Designing a minibinder against bacterial gluconokinase

This site on bacterial gluconokinase, the enzyme that phosphorylates gluconate, posed a problem of mixed chemistry. Greasy side chains lay among acids, bases and glycine-rich backbone, so a binder had to cover nonpolar surface without stranding charges. Every statement about binding here, like every structure, comes from computation rather than experiment.

The target sequence: MGEGLRGAGGRSRAPTVIVVMGVSGSGKSTIGRSLAARLGWEYVEGDDFHPPRNIAKMRSGAPLGASDRRPWMDRLDAWIRSRLAEGRPGVLACSALKRDDRDRLAGDRADVAIVYLDGDRDLIARRMHARVGHFFDADLLDSQFRELEPPASDEDVLSVSVAGSPQVITDDIVAALTTSASDPPDPPHPSDPKGPATG

The starting binder, a helical protein of 86 residues: LSSGEKISRKEGIRLVQYLLMQAYERDQNVPLEEVMDSIKEILDASDDPGSEAAKKAYEKALELYEKGAPAIEILKSVIEELRKGQ

The predicted pose of the binder on its target:
């Protein structure tokens, strides 16, 4: 496995939902789309779940506060619950910078995995500067890092360095989140007793 | 933007930079019509909405939009025109 992985890899069974988190510019959309394509899963952008009031506020450029984030998190949680209830897997890209938000999205649900795209501030800033040049506003990136509560050691979060290529990062995530190194992650048949027998 | 409130050119540039950051985050997968609506709202709220800079910024944005330019290119052009205006 790659040197960029940290946290508890190897699950007893593949998750139903993967949440890809990180600061703006860490590559959530790129990695999330790559994962969804590799797995044949649905992909959704967390920002698309904002209620209309938040959309209007963002279109005017006004920042969102905690009261704005609560209904947004409720909609994301509802989407996750629908995936779990229906057994229809999906990938969600969501910054999820606060621990309370991560606890809301995953909590103790074993079928939801959180992947943290762990990027050095200067690396992310250099990548952004390479794409947008002097139009880049470092203060916006710095505010993202100020808001970030990095996953703690007691959180079940797979940390992945953003230094590698999207394909390498995707490969490492898939390998870490599947139950067997030798088998592809197909949906289990109802006759697979492995999960409940160990409880 | 609230009705009737004006923003400075510097504030306008910061709002467009915020939109640029959002477009970058989503790897340019943003609805261009909504990007154009936001640009127009910002430029209309300028404390000098009839200015040469605001007019040129919108003209350039529209030209790029009609050519199918990506959101990042459109947003950069607006910032560039606003920075030139005196």
């Amino acid at each position: 496995m790659g040197e960029g992985l940290r946290g508890a890899g190897g699950r007893s069974r593949a998750p139903t939902v993967i949440v890809v988190m990180g600061v703006s510019g860490s590559g959530k959309s790129t990695i999330g789309r790559s994962l969804a394509a590799r797995l044949g899963w649905e992909y959704v952008e967390g920002d698309d779940f904002h209620p209309p009031r938040n959309i209007a506020k963002m279109r005017s450029g006004a920042p969102l506060g905690a009261s704005d984030r609560r209904p947004w998190m409720d909609r994301l949680d509802a989407w996750i619950r629908s995936r779990l209830a229906e057994g229809r897997p999906g990938v969600l890209a969501c910054s999820a910078l606060k621990r309370d938000d991560r606890d809301r999205l995953a909590g103790d649900r074993a079928d939801v995995a959180i992947v943290y795209l762990d990027g050095d501030r200067d690396l992310i800033a250099r990548r952004m500067h390479a794409r947008v040049g002097h139009f880049f506003d470092a203060d916006l990136l710095d505010s993202q890092f100020r808001e970030l509560e990095p996953p703690a050691s007691d959180e079940d979060v797979l940390s992945v360095s953003v230094a590698g290529s999207p394909q390498v990062i995707t490969d490492d995530i898939v390998a870490a989140l599947t139950t067997s190194a030798s088998d592809p992650p197909d949906p289990p048949h109802p006759s697979d007793p492995k999960g409940p027998a160990t409880g | 933007l609230s009705s009737g409130e004006k923003i400075s050119r510097k504030e306008g540039i910061r709002l467009v930079q915020y939109l640029l950051m959002q477009a970058y985050e989503r790897d340019q997968n943003v609805p261009l019509e909504e990007v154009m609506d936001s640009i127009k709202e910002i430029l209309d709220a300028s404390d000098d909405p009839g200015s040469e800079a605001a007019k040129k910024a919108y003209e350039k944005a529209l030209e790029l939009y009609e050519k199918g330019a990506p959101a990042i290119e459109i947003l950069k052009s607006v910032i560039e025109e606003l920075r030139k205006g005196q």

The binder met the site mainly through its first helix, with help from its second and fourth. Each variant was made from the best design so far, the incumbent, and compared with it.

The run began with Glu25 to Arg in the binder's first helix. The glutamate had rested against target Ser24 and made a backbone hydrogen bond with Ser29. With arginine in place, the binder was predicted to underperform the incumbent. It had no reliable placement, perhaps because a long cation suited the neighborhood of target Lys28 poorly.

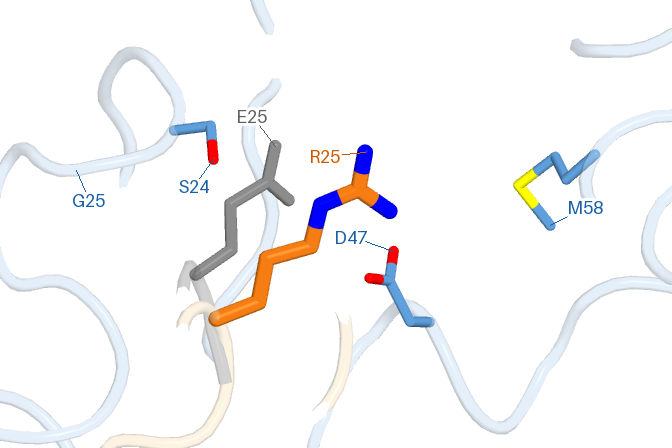
Binder Glu25 to Arg near target Ser24, Gly25 and Asp47, with the old side chain gray, the new one orange and target residues blue. Throughout, dashed lines are the polar contacts of just the one model drawn; the discussion ignores those that don't recur across predictions.

Gln17 to Leu came with Ile79 to Leu. The glutamine had hydrogen-bonded to the backbone of target Phe135 and touched Asp137, while Ile79, in the fourth helix, lay against Phe135. The computed result was far weaker binding. The pose was uncertain; leucine cannot make that side-chain hydrogen bond, though either swap could have been responsible.

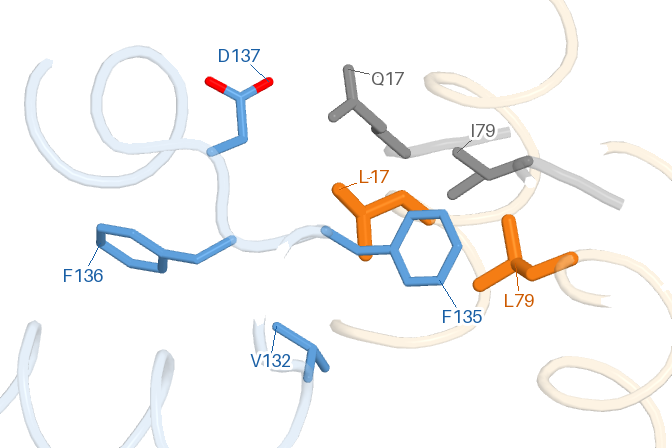
Binder Gln17 to Leu and Ile79 to Leu around target Phe135 and Asp137.

Arg26 to His changed a first-helix residue that touched target Glu45 and formed a salt bridge with Asp48. Predicted binding got worse. No dependable pose emerged, but a shorter, mostly neutral histidine would plausibly serve those acids less well.

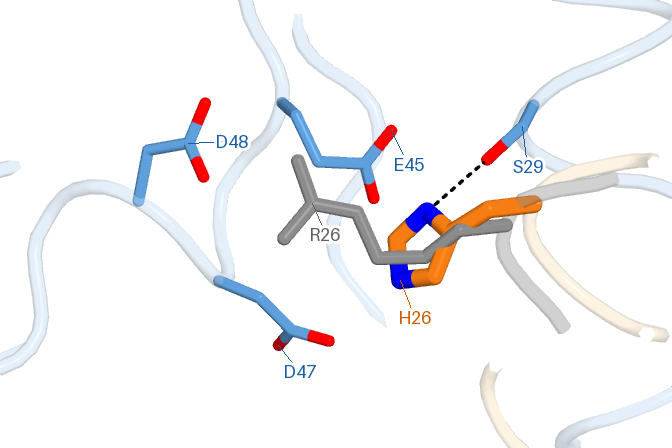
Binder Arg26 to His beside target Glu45, Asp47 and Asp48.

Leu20 to Phe was paired with Glu41 to Gln. The leucine sat against target Val132 and Phe135, and the glutamate, in the second helix, formed a salt bridge with Arg59. I'd call the pair a predicted loser. Phe20 kept the same partners and binder Tyr24 reached Val132, but Gln41 only grazed Arg59. The lost charge pair or the added bulk could explain it.

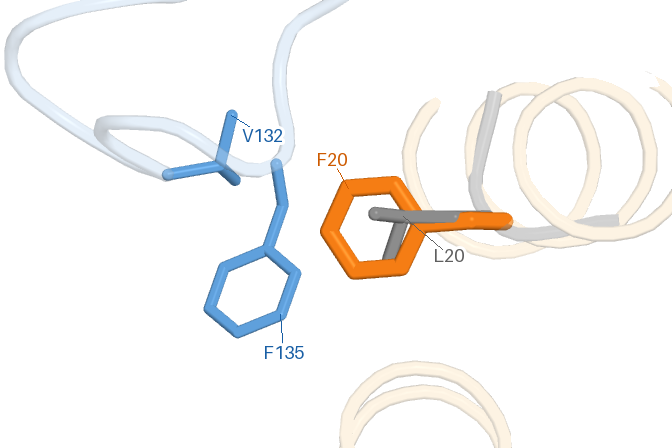
Binder Leu20 to Phe against target Val132 and Phe135.

Arg14 to Val and Glu41 to Ala replaced the binder's salt-bridge partners for target Asp137 and Asp139, and for Arg59, respectively. With both in place, the binder was predicted to fall far short of the incumbent. It could not be placed with confidence, and the loss of charge pairing on separate helices was a likely cause.

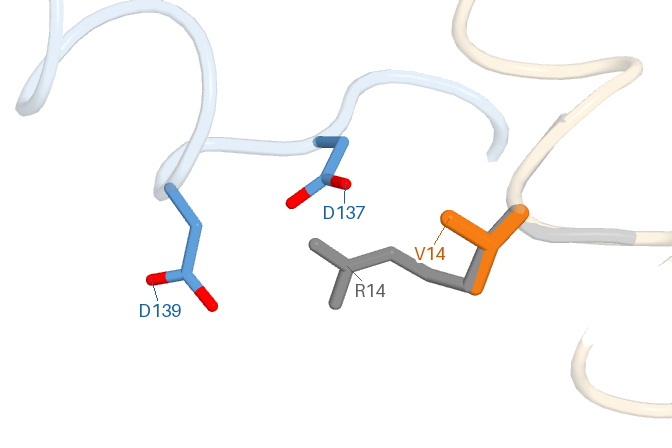
Binder Arg14 to Val near target Asp137 and Asp139, with the variant laid onto the earlier design's pose.

Arg14 to Lys, facing the same aspartates, came with Ile79 to Gln, facing target Phe135. The calculation gave weaker binding. The pose was again doubtful. Lysine kept the charge without arginine's forked geometry, and glutamine made a greasy contact polar; either might have mattered.

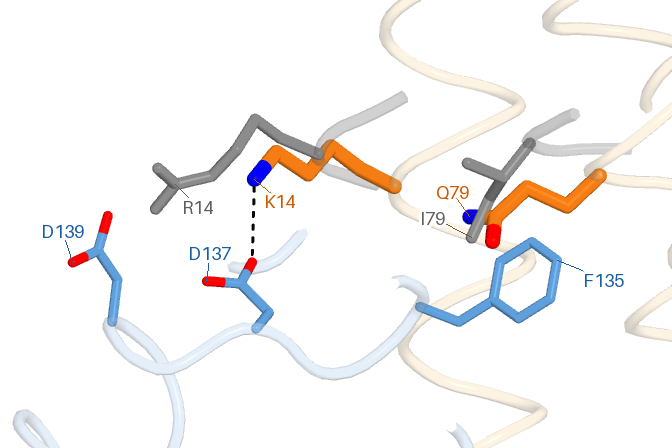
Binder Arg14 to Lys and Ile79 to Gln near target Phe135, Asp137 and Asp139.

Arg26 to Tyr, at target Glu45 and Asp48, was combined with Lys76 to Val. That fourth-helix lysine had hydrogen-bonded to the backbone of target Arg131 and leaned on Val132 and Phe135. Predicted binding declined. Tyr26 touched Ser29 and hydrogen-bonded to Glu45 but lacked the Asp48 bridge, while Val76 reached only Phe135. Binder Asp27 gained a bridge to Arg131, and binder Tyr18 left Leu140. The losses apparently outweighed the gains.

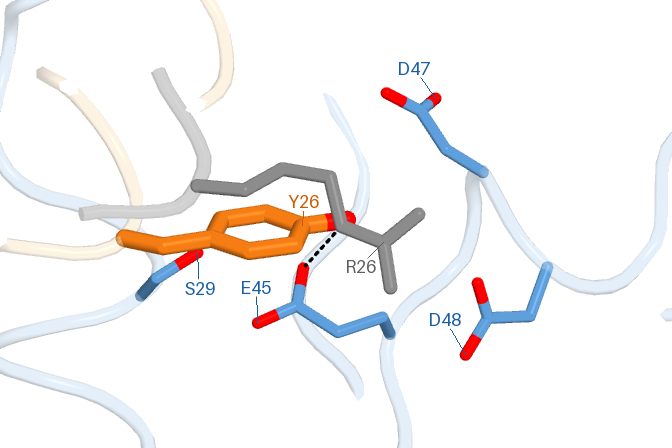
Binder Arg26 to Tyr among target Ser29, Glu45 and Asp48.

Met21 to Phe altered the middle of the first helix, where methionine nestled among target Ser24, Met128, Leu140 and Leu141. I'd call it a predicted winner, and it became the incumbent. The ring traded Leu141 for Gln144 and kept the other partners, while binder Asp27 formed a salt bridge with Arg131. A rigid aromatic probably filled this largely nonpolar hollow better.

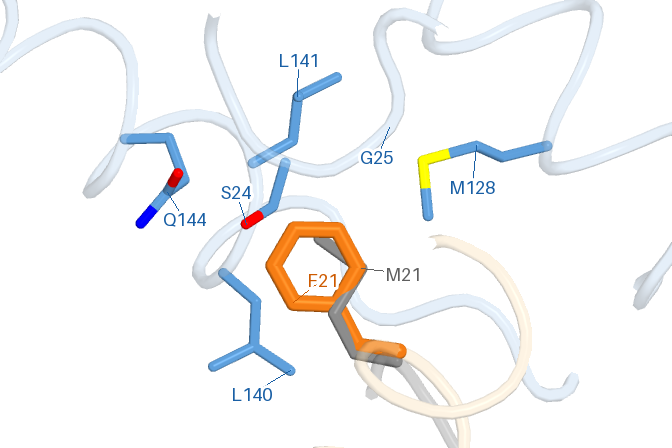
Binder Met21 to Phe among target Ser24, Met128, Leu140, Leu141 and Gln144.

Leu20 to Phe was then tried alone, at the contact with target Val132 and Phe135. With it in place, the binder was predicted to underperform the new incumbent badly. No trustworthy pose was found. Together with the earlier pairing, this suggested that the position tolerated a ring poorly.

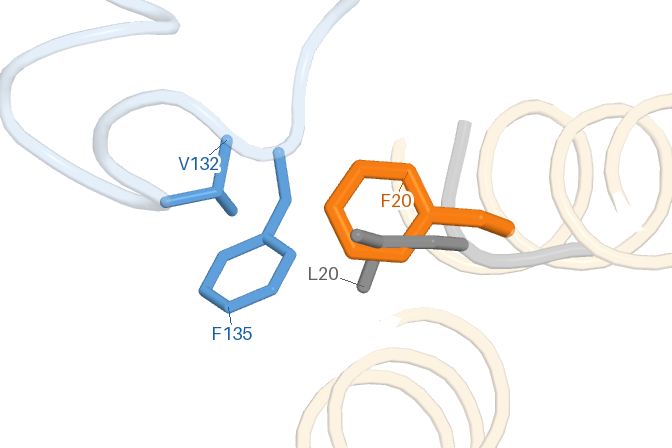
Binder Leu20 to Phe beside target Val132 and Phe135.

Leu15 to Ile came with Glu25 to Asp. The leucine only brushed target Ser60 and Gly61. In this incumbent the glutamate touched Ser24, made hydrogen bonds involving the backbone at Gly25, Lys28 and Ser29, and formed a salt bridge with Lys28. Computed binding was tighter, and both swaps were kept. Ile15 and binder Tyr18 now lay against Arg59. Asp25 retained the bridge and most other contacts, although it sat near the like-charged Asp47. Better packing around Arg59 may have helped, but neither swap was tested alone.

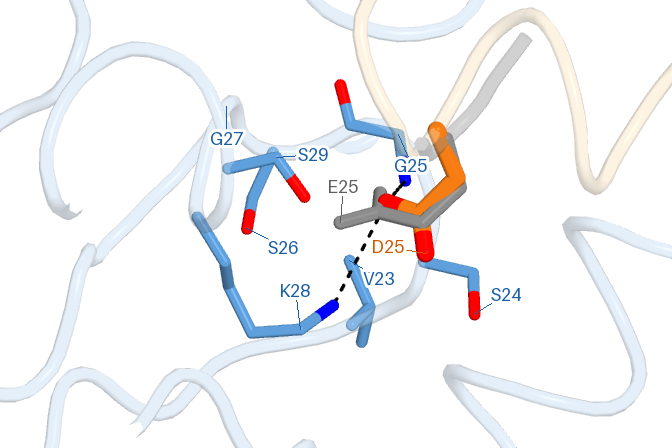
Binder Glu25 to Asp along the target stretch from Val23 to Ser29, including Lys28.

Phe21 to Trp, in the hollow by target Met128 and Leu140, was joined by Tyr24 to Leu, where tyrosine covered Gly25, Met128 and Arg131. Predicted binding got much worse. Trp21 hydrogen-bonded to Ser24 and reached Phe136 and Leu141, while Leu24 exchanged Gly25 for Val132. Elsewhere, binder Gln17 and Lys76 lost their hydrogen bonds to the target backbone, and Leu20 left Val132. The reshaped core seemed to have unseated its neighbors.

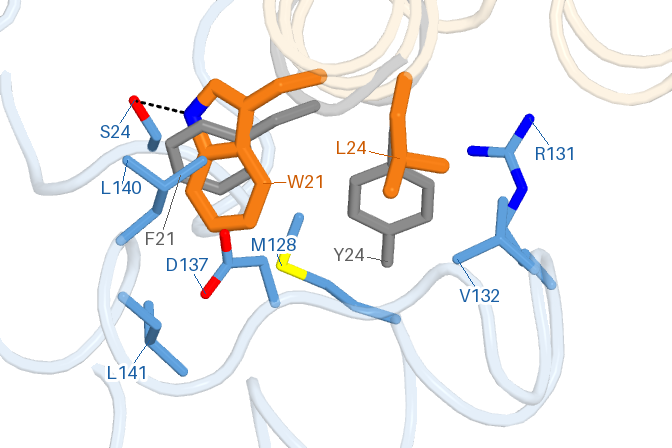
Binder Phe21 to Trp and Tyr24 to Leu near target Ser24, Met128, Arg131 and Leu140.

Phe21 to Met and Tyr24 to Phe revisited those same contacts around target Met128. I'd count this variant a predicted loser. Met21 gave up Gln144, Phe24 added Arg127, and binder Asp25 no longer crowded Asp47. Undoing the earlier gain at position 21 was the simplest explanation, leaving the value of the tyrosine hydroxyl unresolved.

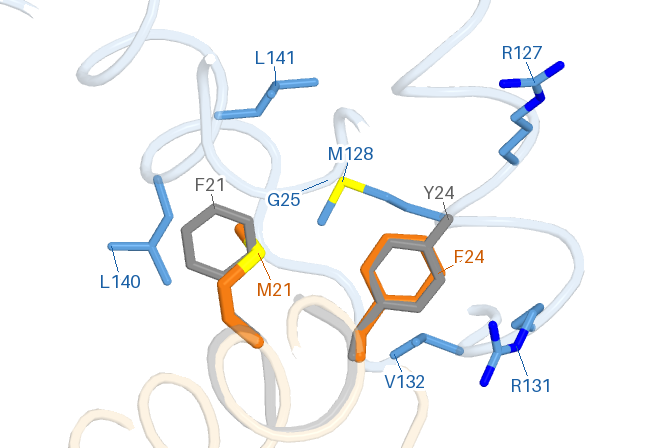
Binder Phe21 to Met and Tyr24 to Phe around target Arg127, Met128 and Leu140.

Phe21 to Gln replaced the ring that met target Ser24, Met128, Leu140 and Gln144. With glutamine there, the binder was predicted to trail the incumbent by a wide margin. Its placement was unreliable; burying an amide against methionine and leucine was presumably costly.

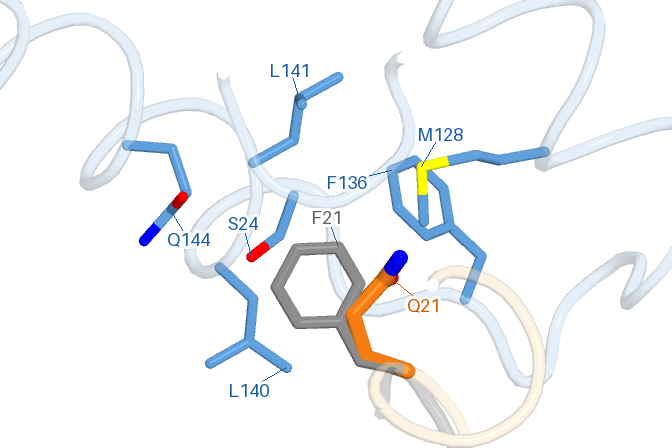
Binder Phe21 to Gln near target Met128, Leu140 and Gln144, with the variant laid onto the earlier design's pose.

Leu19 to Phe changed a residue that scarcely reached target Arg59, and Leu20 to Pro changed the contact with Val132 and Phe135. The pair gave far weaker computed binding. There was no convincing pose. Proline lacks the backbone NH that a helix needs, making it the likelier, though unproven, culprit.

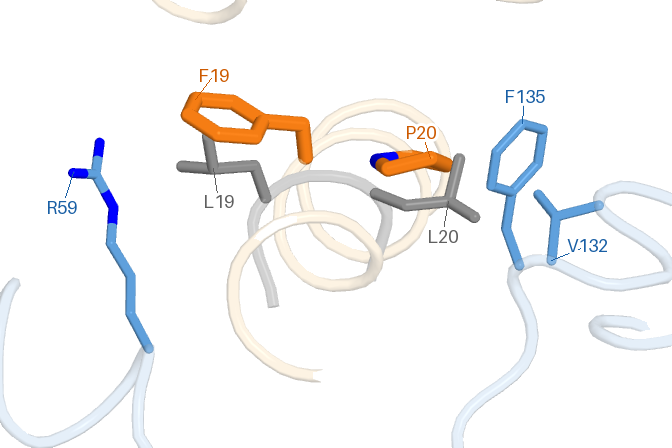
Binder Leu19 to Phe and Leu20 to Pro near target Arg59, Val132 and Phe135.

Tyr18 to Val came with Lys76 to Met. The tyrosine now lay on target Met58 and Arg59, and the lysine still touched Val132 and Phe135 while hydrogen-bonding to the Arg131 backbone. Predicted binding improved, and both swaps were carried forward. Val18 contacted Arg59 and Leu140. Met76 lost the hydrogen bond but, unlike the earlier valine, kept both nonpolar partners. A long uncharged chain may have suited that patch, though the credit could not be divided.

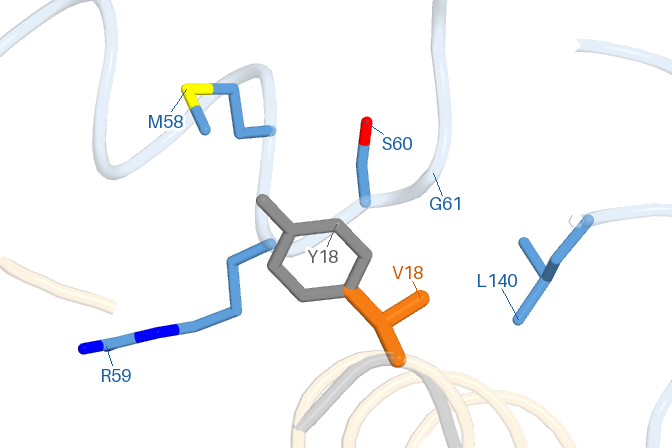
Binder Tyr18 to Val among target Met58, Arg59 and Leu140.

Gln22 to Asn shortened a first-helix residue that just skimmed target Met58, while Glu41 to Phe replaced the salt-bridge partner of Arg59. I'd call the combination a predicted loser. Asn22 made no lasting contact, Phe41 lay against Ser60, and binder Ile15 lost Arg59. The weakened hold on that arginine probably mattered.

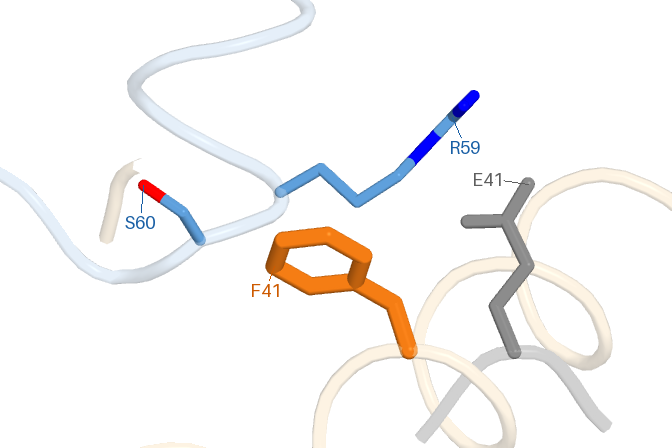
Binder Glu41 to Phe beside target Arg59 and Ser60.

Leu1 to Ala, at the binder's N terminus, came with Gln22 to Phe. The old residues made only glancing contact with target Arg59 and Met58, respectively. With these swaps, the binder was predicted to do far worse than the incumbent. Ala1 had no steady partner and Phe22 settled against Met58. Binder Gln17 lost its hydrogen bond to Phe135 and Asp27 its bond to Thr30, while Asp25 no longer sat near Asp47. The ring may have shifted the helix, but the contacts did not establish that.

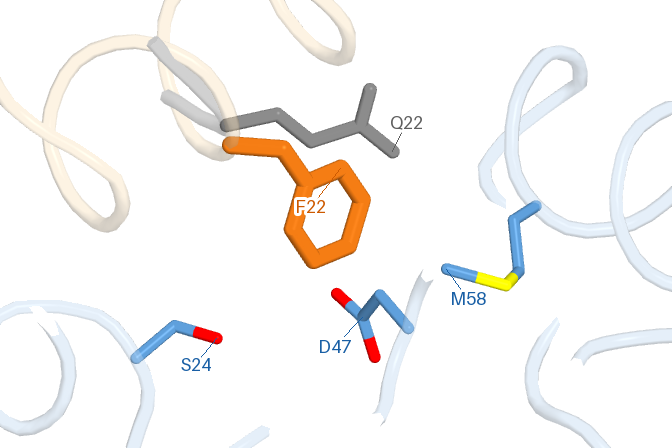
Binder Gln22 to Phe near target Ser24, Asp47 and Met58.

The best design overall carried Leu15 to Ile, Tyr18 to Val, Met21 to Phe, Glu25 to Asp and Lys76 to Met. It had a confidently modelled interface and was predicted to bind far better than the start.

Its sequence: LSSGEKISRKEGIRIVQVLLFQAYDRDQNVPLEEVMDSIKEILDASDDPGSEAAKKAYEKALELYEKGAPAIEILMSVIEELRKGQ

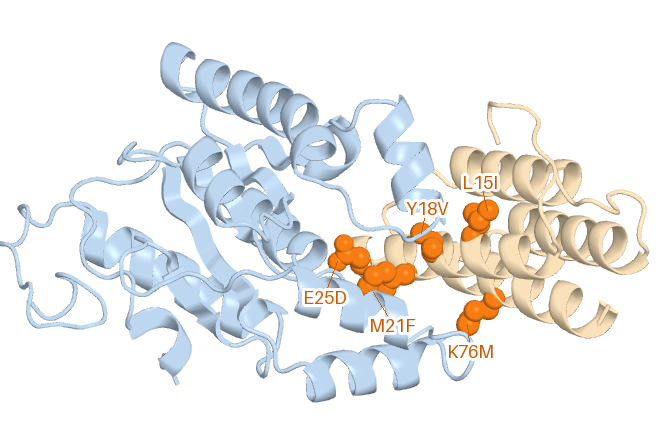
The final complex, with the target pale blue, the binder pale orange and side chains that differ from the start as orange spheres.

For this target, the predictions favored a nonpolar core of well-matched size. That meant phenylalanine at binder position 21 against target Met128 and Leu140, with Tyr24 alongside, and binder Leu20, Met76 and Ile79 against target Val132 and Phe135. Compact branched residues at binder positions 15 and 18 suited target Arg59, although both arrived in paired swaps.

Around that core, the predictions favored specific polar partners: an acid at binder position 25 for target Lys28, arginine at 26 for Glu45 and Asp48, glutamate at 41 for Arg59, and glutamine at 17 for the Phe135 backbone. Evidence for the last two came only from combined swaps, as it did for Arg14, whose salt bridges were absent from the final model. The clearest things to avoid were a polar residue at 21, a ring at 20, a reversed charge at 25 and loss of the arginine at 26, along with, on general grounds, proline inside the first helix.